# Nanobody mutations at the surface of a four-helix bundle

The target is a four-helix bundle protein. Its binding site brings together the N-terminal segment, a serine-rich loop with the helix ends beside it, and the C-terminal helix.

Target sequence: MSRHEDLKVYQRAVDLVVEVYRFSGSLPGEEKFGLINQVRRAATSIPLNIAEGSSSSSSKVFNRYLETALGSGYEVKTILTICERLNYGDRELILKLMPELDEIIAMLKGLIKSLK

Starting nanobody (VHH): QLQLVESGGGLVQAGGSMRLSCAASRNIDGFTMGWHRQAPGKQRELVAKILFRISDYADSVKGRFTISRDNTKNTVYLQMNSLKVEDTAVYYCAAFDNETLQYYWGQGTQVTVSS

Computed backbone of the complex, before any changes:
Amino acid sequence: MSRHEDLKVYQRAVDLVVEVYRFSGSLPGEEKFGLINQVRRAATSIPLNIAEGSSSSSSKVFNRYLETALGSGYEVKTILTICERLNYGDRELILKLMPELDEIIAMLKGLIKSLK
Amino acid sequence: QLQLVESGGGLVQAGGSMRLSCAASRNIDGFTMGWHRQAPGKQRELVAKILFRISDYADSVKGRFTISRDNTKNTVYLQMNSLKVEDTAVYYCAAFDNETLQYYWGQGTQVTVSS
């Protein structure tokens, strides 16, 4: 069984990416190379960094990857907040996404702390 | 709920070896597992921790102690070699659940190193 697949934060981050793709598909088409591209890149960065860091041999290296994943989580949150203020996208999806993202951010913080 | 039960403690002569075991009541694959110790009159301190194959140790035990895990038995071990009198403490198994952000603790097992 792979290391990163044993982490619930990884599993939930992957599911979040799927939902971010659904949400960003509801954004105006002129945002294809703007907010759509940016939020998808930031969201996919979360589980990718968890996975890459989990292959490391040291907690210090793993934590560096986890810090990057955490920063990407805040980037997604910022982009969703911008979309909300612009009245962009499906409002019901953003209301579901925000609490889940907050939980993933909290789980990343907890994991980082457990490895210090 | 996760329950942790330590075993293997006791009396050992300085320079000797001892292996502690921590049996978990369920799967611990995604948990950060650790050993802490508390000497009389002192604060509890981290001794070693492990997540997957990533292990880390307090400076005072590096090279002498080894943490390991057997996920098929839901068990974490602490192999303690070249024991010193200052290693005398109650040793606690700890588990951090990265999903719920909860810590779980065992009841502790006494290790006494005699000179």
């Amino acid at each position: 069984m792979s290391r990163h697949e044993d982490l619930k934060v990884y599993q939930r981050a992957v599911d979040l990416v799927v939902e971010v793709y659904r949400f960003s598909g509801s954004l105006p088409g002129e945002e294809k190379f703007g907010l759509i591209n940016q939020v998808r890149r930031a969201a996919t960065s979360i589980p990718l960094n968890i996975a890459e860091g989990s292959s490391s041999s040291s907690s210090k290296v793993f934590n560096r990857y986890l810090e990057t994943a955490l920063g990407s989580g805040y980037e997604v949150k910022t982009i969703l907040t911008i979309c909300e203020r612009l009245n962009y996208g499906d409002r019901e999806l953003i209301l579901k996404l925000m609490p889940e993202l907050d939980e993933i951010i909290a789980m990343l913080k907890g994991l980082i702390k457990s490895l210090k | 709920q996760l329950q942790l039960v330590e075993s293997g403690g006791g009396l050992v002569q300085a320079g000797g070896s001892m292996r502690l075991s921590c049996a978990a009541s369920r799967n611990i694959d995604g948990f950060t597992m650790g050993w802490h110790r508390q000497a009389p009159g002192k604060q509890r301190e981290l001794v070693a921790k492990i997540l997957f194959r990533i292990s880390d140790y307090a400076d005072s035990v590096k090279g002498r102690f080894t943490i390991s895990r057997d996920n098929t038995k839901n068990t974490v071990y602490l192999q303690m070699n070249s024991l010193k009198v200052e290693d005398t403490a109650v040793y606690y198994c700890a588990a951090f659940d990265n999903e719920t952000l909860q810590y779980y603790w065992g009841q502790g097992t006494q290790v006494t190193v005699s000179s």

Numbering is sequential along each chain and follows no antibody scheme. All structures and binding outcomes here are computer predictions, not measurements.

In the starting design, CDR1 touches target D6 and S114, CDR2 lies against target L7, F62 and L115, and CDR3 follows the C-terminal helix. Each trial mutates the baseline, meaning the best nanobody so far, and is compared with it.

## Trial 1: F96->M

F96->M makes predicted binding much weaker. In CDR3, F96 rests on target G110 and S114, whereas the methionine variant cannot be placed reliably. Glycine leaves a flat patch on a helix, which may suit a broad ring better than a flexible chain.

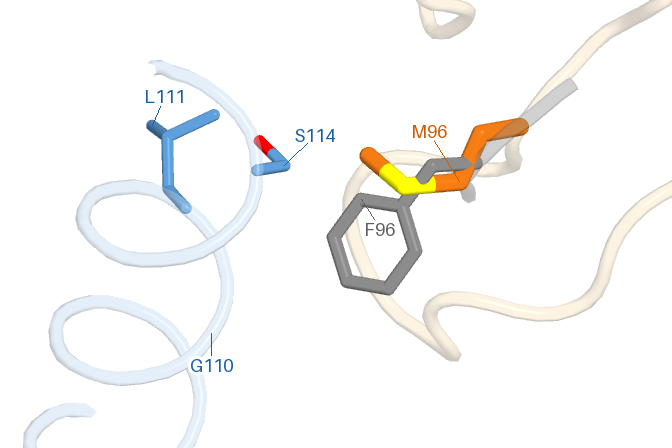
F96->M near target G110, L111 and S114, with the old side chain gray, the new one orange and target residues blue. Dashes in these pictures mark polar contacts in a single prediction; the description keeps to bonds found in a majority of the models.

## Trial 2: N98->A

With N98->A, predicted binding is weaker. This CDR3 asparagine lies against target L111, and alanine may be too short to fill its place. The variant's pose is too uncertain to confirm that.

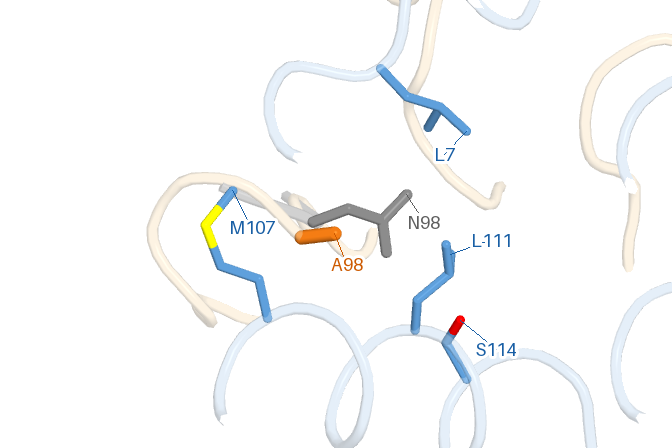
N98->A beside target L7, M107 and L111.

## Trial 3: D29->R and F52->L

Together, D29->R and F52->L give much stronger predicted binding, and both enter the baseline. In CDR1, D29 holds a negative charge next to the equally negative target D6, while arginine forms a salt bridge with it. In CDR2, leucine keeps the phenylalanine's contacts with target R3 and L7 and trades D6 for S2. Binder L51 also reaches target L111, and binder N71 hydrogen-bonds to target S2.

Relief of charge repulsion is a plausible contributor, although the two mutations are not separated here.

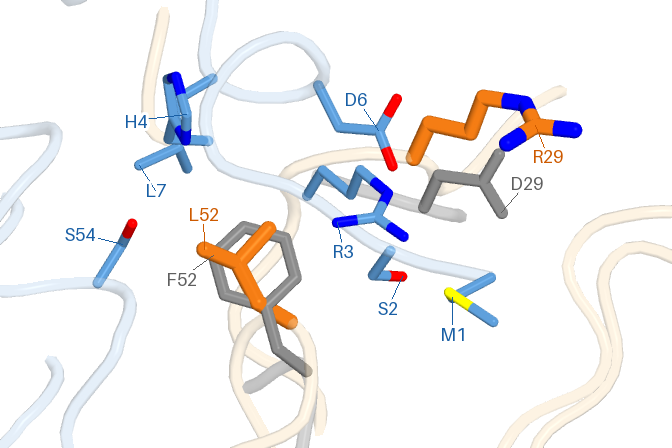
D29->R and F52->L with target S2, R3, D6 and L7.

## Trial 4: E99->L

Predicted binding is much weaker after E99->L. The CDR3 glutamate touches target K8 and M107 and forms a salt bridge with R12. Leucine keeps only M107, which suggests that this basic patch favors an acidic partner.

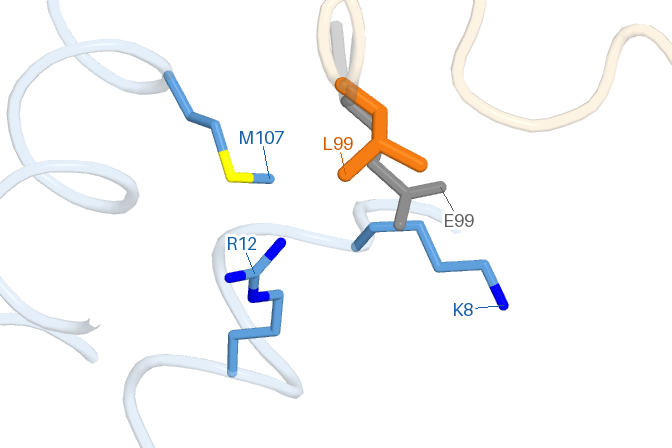
E99->L facing target K8, R12 and M107.

## Trial 5: I54->S

I54->S yields stronger predicted binding and is carried forward. The CDR2 isoleucine sits against target S54, S58, S59 and F62. Serine retains the last two and hydrogen-bonds to the backbone of target S56, while binder S55 gains backbone hydrogen bonds with target S57 and S59.

A polar side chain appears to suit this loop's exposed backbone, enough to offset losses that include binder R29's salt bridge. Nearby, binder D56 shifts from target S59 to K60.

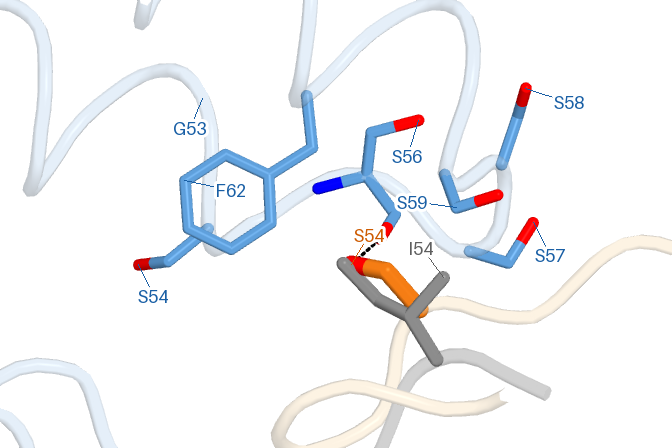
I54->S along target S56, S57, S59 and F62.

## Trial 6: R29->D and D56->L

The pair R29->D and D56->L leaves predicted binding much weaker. Aspartate again brings a like charge close to target D6. Leucine at CDR2 position 56 gives up target K60 and only grazes S59, L115 and K116. Both changes look electrostatically unfavorable.

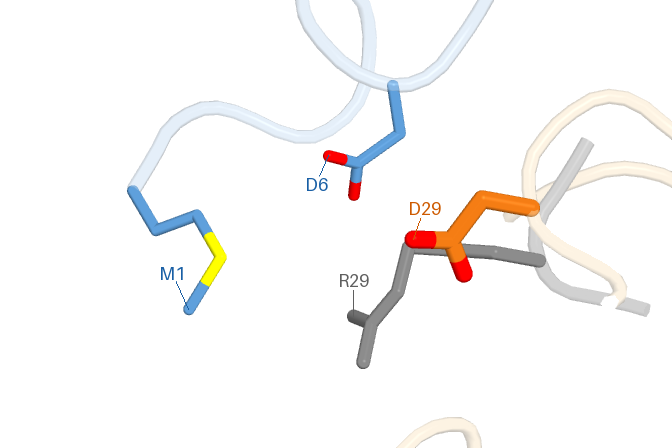
R29->D near target M1 and D6.

## Trial 7: D56->L

Alone, D56->L makes predicted binding weaker. Leucine contacts target K116 instead of K60, and binder K49 loses target L115 while gaining a bond to the S114 backbone. An acid probably fits better near these target lysines. The larger drop in trial 6 suggests that R29->D carries its own cost.

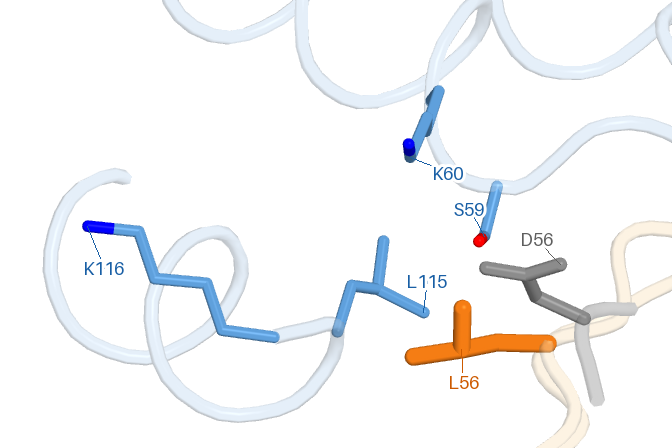
D56->L among target S59, K60, L115 and K116.

## Trial 8: S54->I and E99->Y

Much weaker predicted binding follows S54->I with E99->Y. Isoleucine loses the hydrogen bond to target S56, and binder S55's backbone bonds go too. Tyrosine touches target K8, R12 and M107, where this baseline's glutamate touches only K8. The added packing apparently cannot replace the lost bonds and charge.

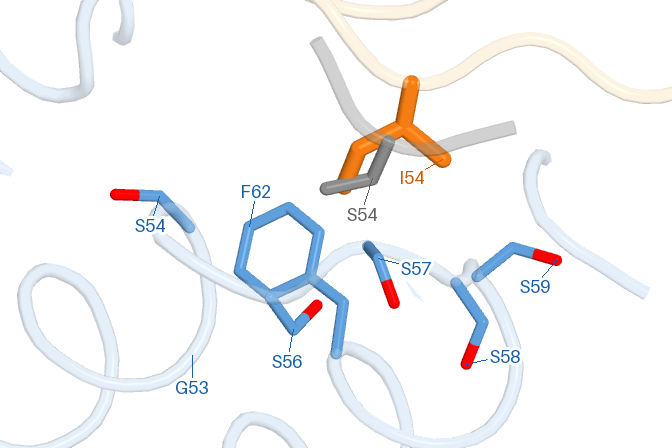
S54->I beside target S56, S58, S59 and F62.

## Trial 9: N98->L and E99->D

Combining N98->L and E99->D makes predicted binding much weaker. Leucine stays on target L111 but cannot make asparagine's hydrogen bond to the M107 backbone. Aspartate turns glutamate's contact with target K8 into a salt bridge. The missing amide, the shorter acid or both may be responsible.

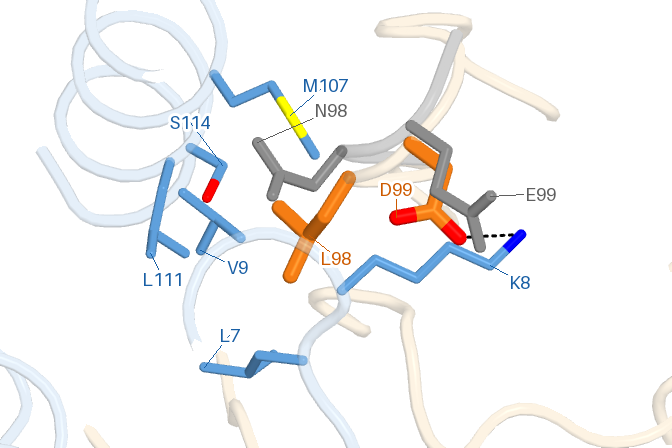
N98->L and E99->D with target K8, M107 and L111.

## Trial 10: K49->M, L52->E and F96->S

With K49->M, L52->E and F96->S, predicted binding is much weaker, and no dependable pose emerges. Methionine cannot make the CDR2 lysine's hydrogen bonds to the backbone of target L115 and K116. Glutamate puts charge where leucine meets target L7 and F62, and serine removes the ring over target G110. Any of these could contribute.

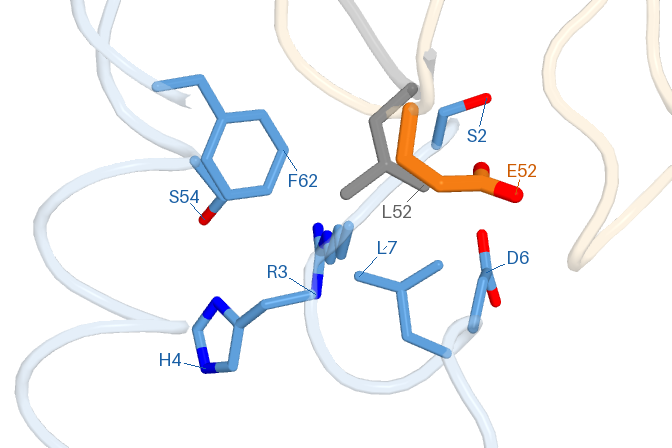
L52->E, overlaid on the baseline pose, near target R3, L7 and F62.

## Trial 11: S54->E and F96->Y

S54->E plus F96->Y gives much weaker predicted binding. The variant has no reliable placement, so explanations are tentative. Glutamate cannot donate a hydrogen bond to the target S56 backbone as serine can, and tyrosine's hydroxyl may fit poorly by target G110 and S114.

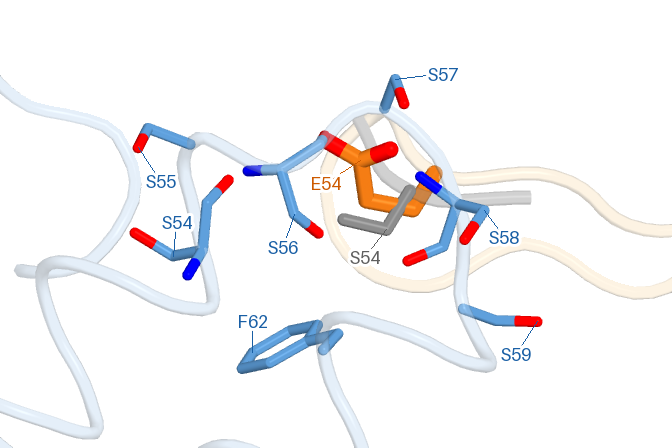
S54->E near target S56, S59 and F62.

## Trial 12: T32->L

Predicted binding becomes weaker with T32->L. The CDR1 threonine touches and hydrogen-bonds to target S114. Leucine loses that bond while contacting both S114 and L115. Its bulk may be awkward against this helix, and the lost bond may also matter.

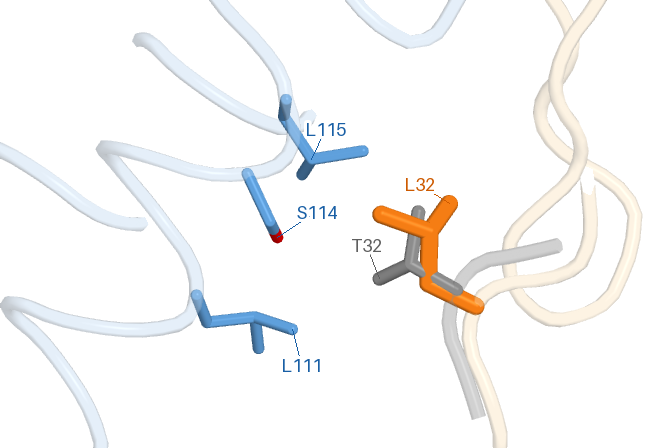
T32->L against target L111, S114 and L115.

## Trial 13: G30->H and L101->V

G30->H with L101->V results in weaker predicted binding. CDR1 position 30 only brushes target D6 and L7 either way. In CDR3, valine loses leucine's faint contact with target A106, M107 and G110. These marginal contacts explain little, though binder N98 also loses its bond to target M107, hinting at a loop shift.

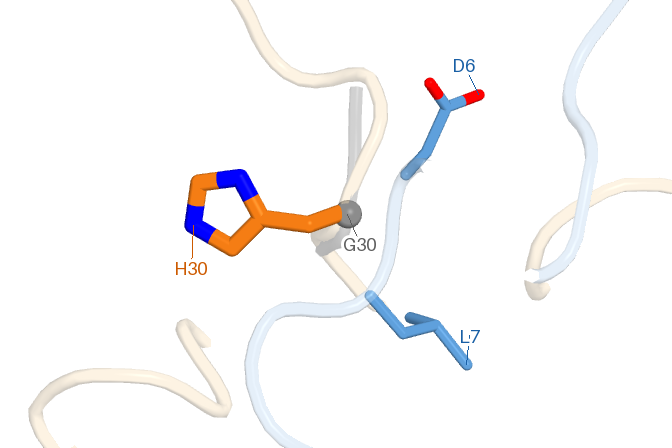
G30->H near target D6 and L7.

## Trial 14: L51->I, L52->I and D56->K

After L51->I, L52->I and D56->K, predicted binding is much weaker. Position 51 trades target L111 for L7, position 52 trades target F62 for S54, and position 56 moves from target K60 to K116. Isoleucine's branching near the backbone may disturb CDR2 packing, and the new lysine may be repelled by those of the target.

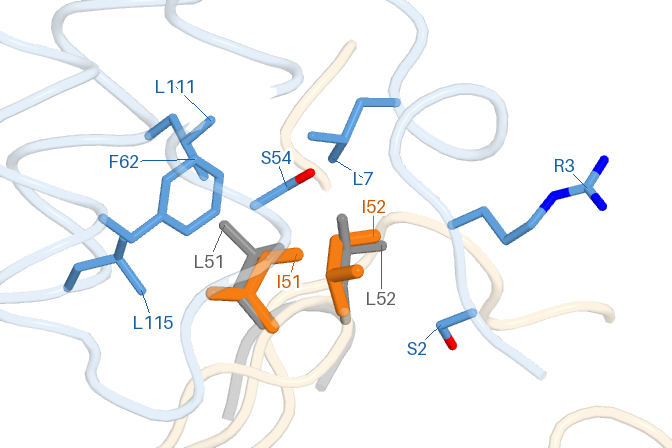
L51->I and L52->I with target L7, F62, L111 and L115.

## Trial 15: T32->P, S54->H and S55->Y

T32->P, S54->H and S55->Y make predicted binding stronger, and all three join the baseline. Proline rests on target S114 without threonine's hydrogen bond, so that bond appears dispensable. Histidine keeps the bond to the target S56 backbone and adds packing on target S54 and S58. Tyrosine 55 loses the backbone bonds to target S57 and S59 and makes no lasting contact.

Elsewhere, binder D56 regains its hydrogen bond to target S59, and binder E99 its salt bridge with target R12. Histidine may combine serine's polarity with isoleucine's coverage, but no single mutation can take the credit.

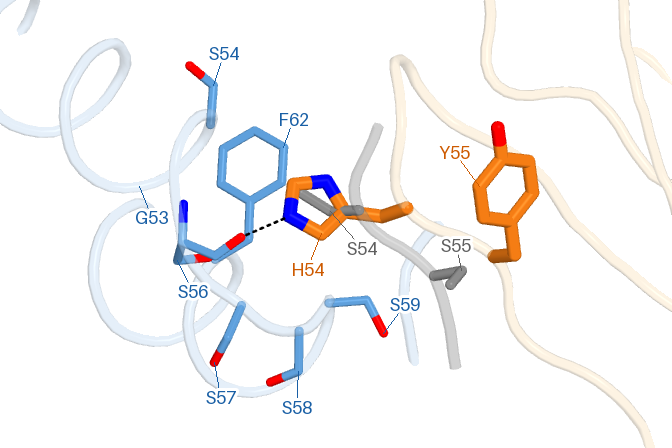
S54->H and S55->Y along target S54, S56, S58, S59 and F62.

## Trial 16: L52->F, N98->L and Y103->Q

Predicted binding is much weaker with L52->F, N98->L and Y103->Q, and the new contacts cannot be assigned confidently. Phenylalanine adds bulk where leucine meets target S2, R3 and L7, while CDR3's Y103 only skims target S114. Losing the amide that bonds to target M107 is a plausible cause, in line with the earlier replacements of binder N98.

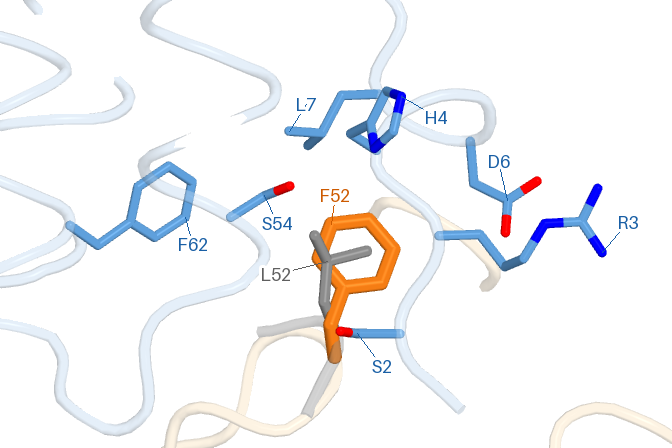
L52->F beside target S2, R3, D6 and L7.

## Trial 17: F96->L and N98->Y

F96->L paired with N98->Y produces much weaker predicted binding. Leucine scarcely reaches target G110 and S114, which the ring covers. Tyrosine bonds to the backbone of target K8 and V9 instead of M107, and lies against V9, M107 and L111. These new contacts apparently do not make up for those lost.

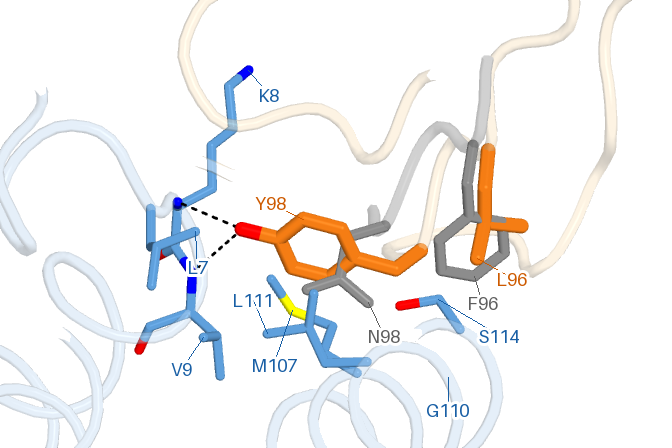
F96->L and N98->Y with target K8, V9, M107, G110 and S114.

## Trial 18: H54->S and E99->D

H54->S and E99->D together leave predicted binding weaker. Serine keeps the bond to target S56 but sheds contact with target S54 and S58. Aspartate forms a salt bridge with target K8 and loses R12 and M107. Shorter reach at either position could explain the result.

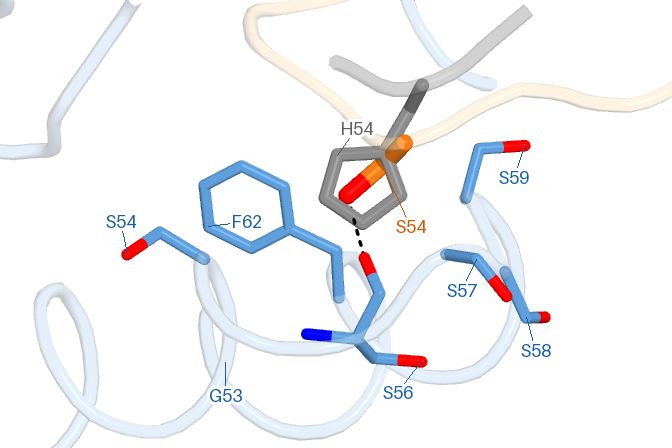
H54->S near target S54, S56, S58 and F62.

## The highest-ranked design

The trial 15 design ranks highest, with a confidently modelled interface and much stronger predicted binding than the start. It carries D29->R, T32->P, F52->L, I54->H and S55->Y.

Final sequence: QLQLVESGGGLVQAGGSMRLSCAASRNIRGFPMGWHRQAPGKQRELVAKILLRHYDYADSVKGRFTISRDNTKNTVYLQMNSLKVEDTAVYYCAAFDNETLQYYWGQGTQVTVSS

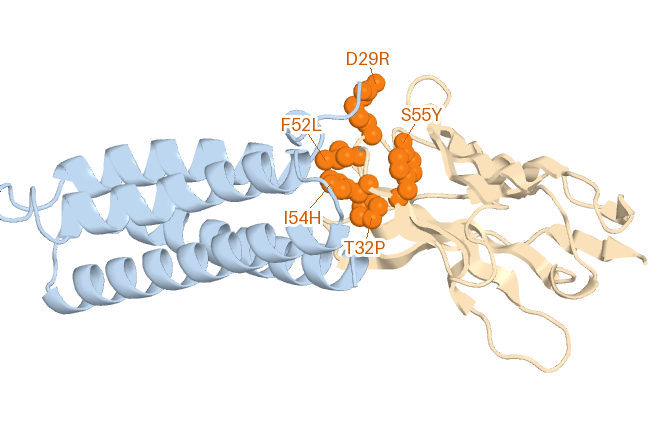
The final complex, with the target pale blue, the binder pale orange and side chains that differ from the start as orange spheres.

## What this target wants from a binder

In CDR3, the predictions favor phenylalanine at 96 over target G110 and S114, asparagine at 98 bonding to the target M107 backbone, and glutamate at 99 reaching target K8 and R12. Single mutations support each residue, and every variant that replaces one has weaker predicted binding.

In CDR2, they favor a polar residue at 54 that bonds to the target loop's backbone, histidine in the best design, and aspartate at 56 near target S59 and K60. Leucines at 51 and 52 cover the hydrophobic patch of target L7, F62, L111 and L115, and lysine at 49 bonds to the target's C-terminal backbone, though these three are tested only in combinations. In CDR1, the predictions favor arginine at 29 facing target D6, and a compact residue at 32.

The changes to avoid, by these predictions, are an acid beside target D6, leucine at 32, 56 or 99, and even conservative-looking swaps at 96, 98 or 99. Extra contacts alone are a poor guide, since shape, charge and backbone hydrogen bonding appear to matter more.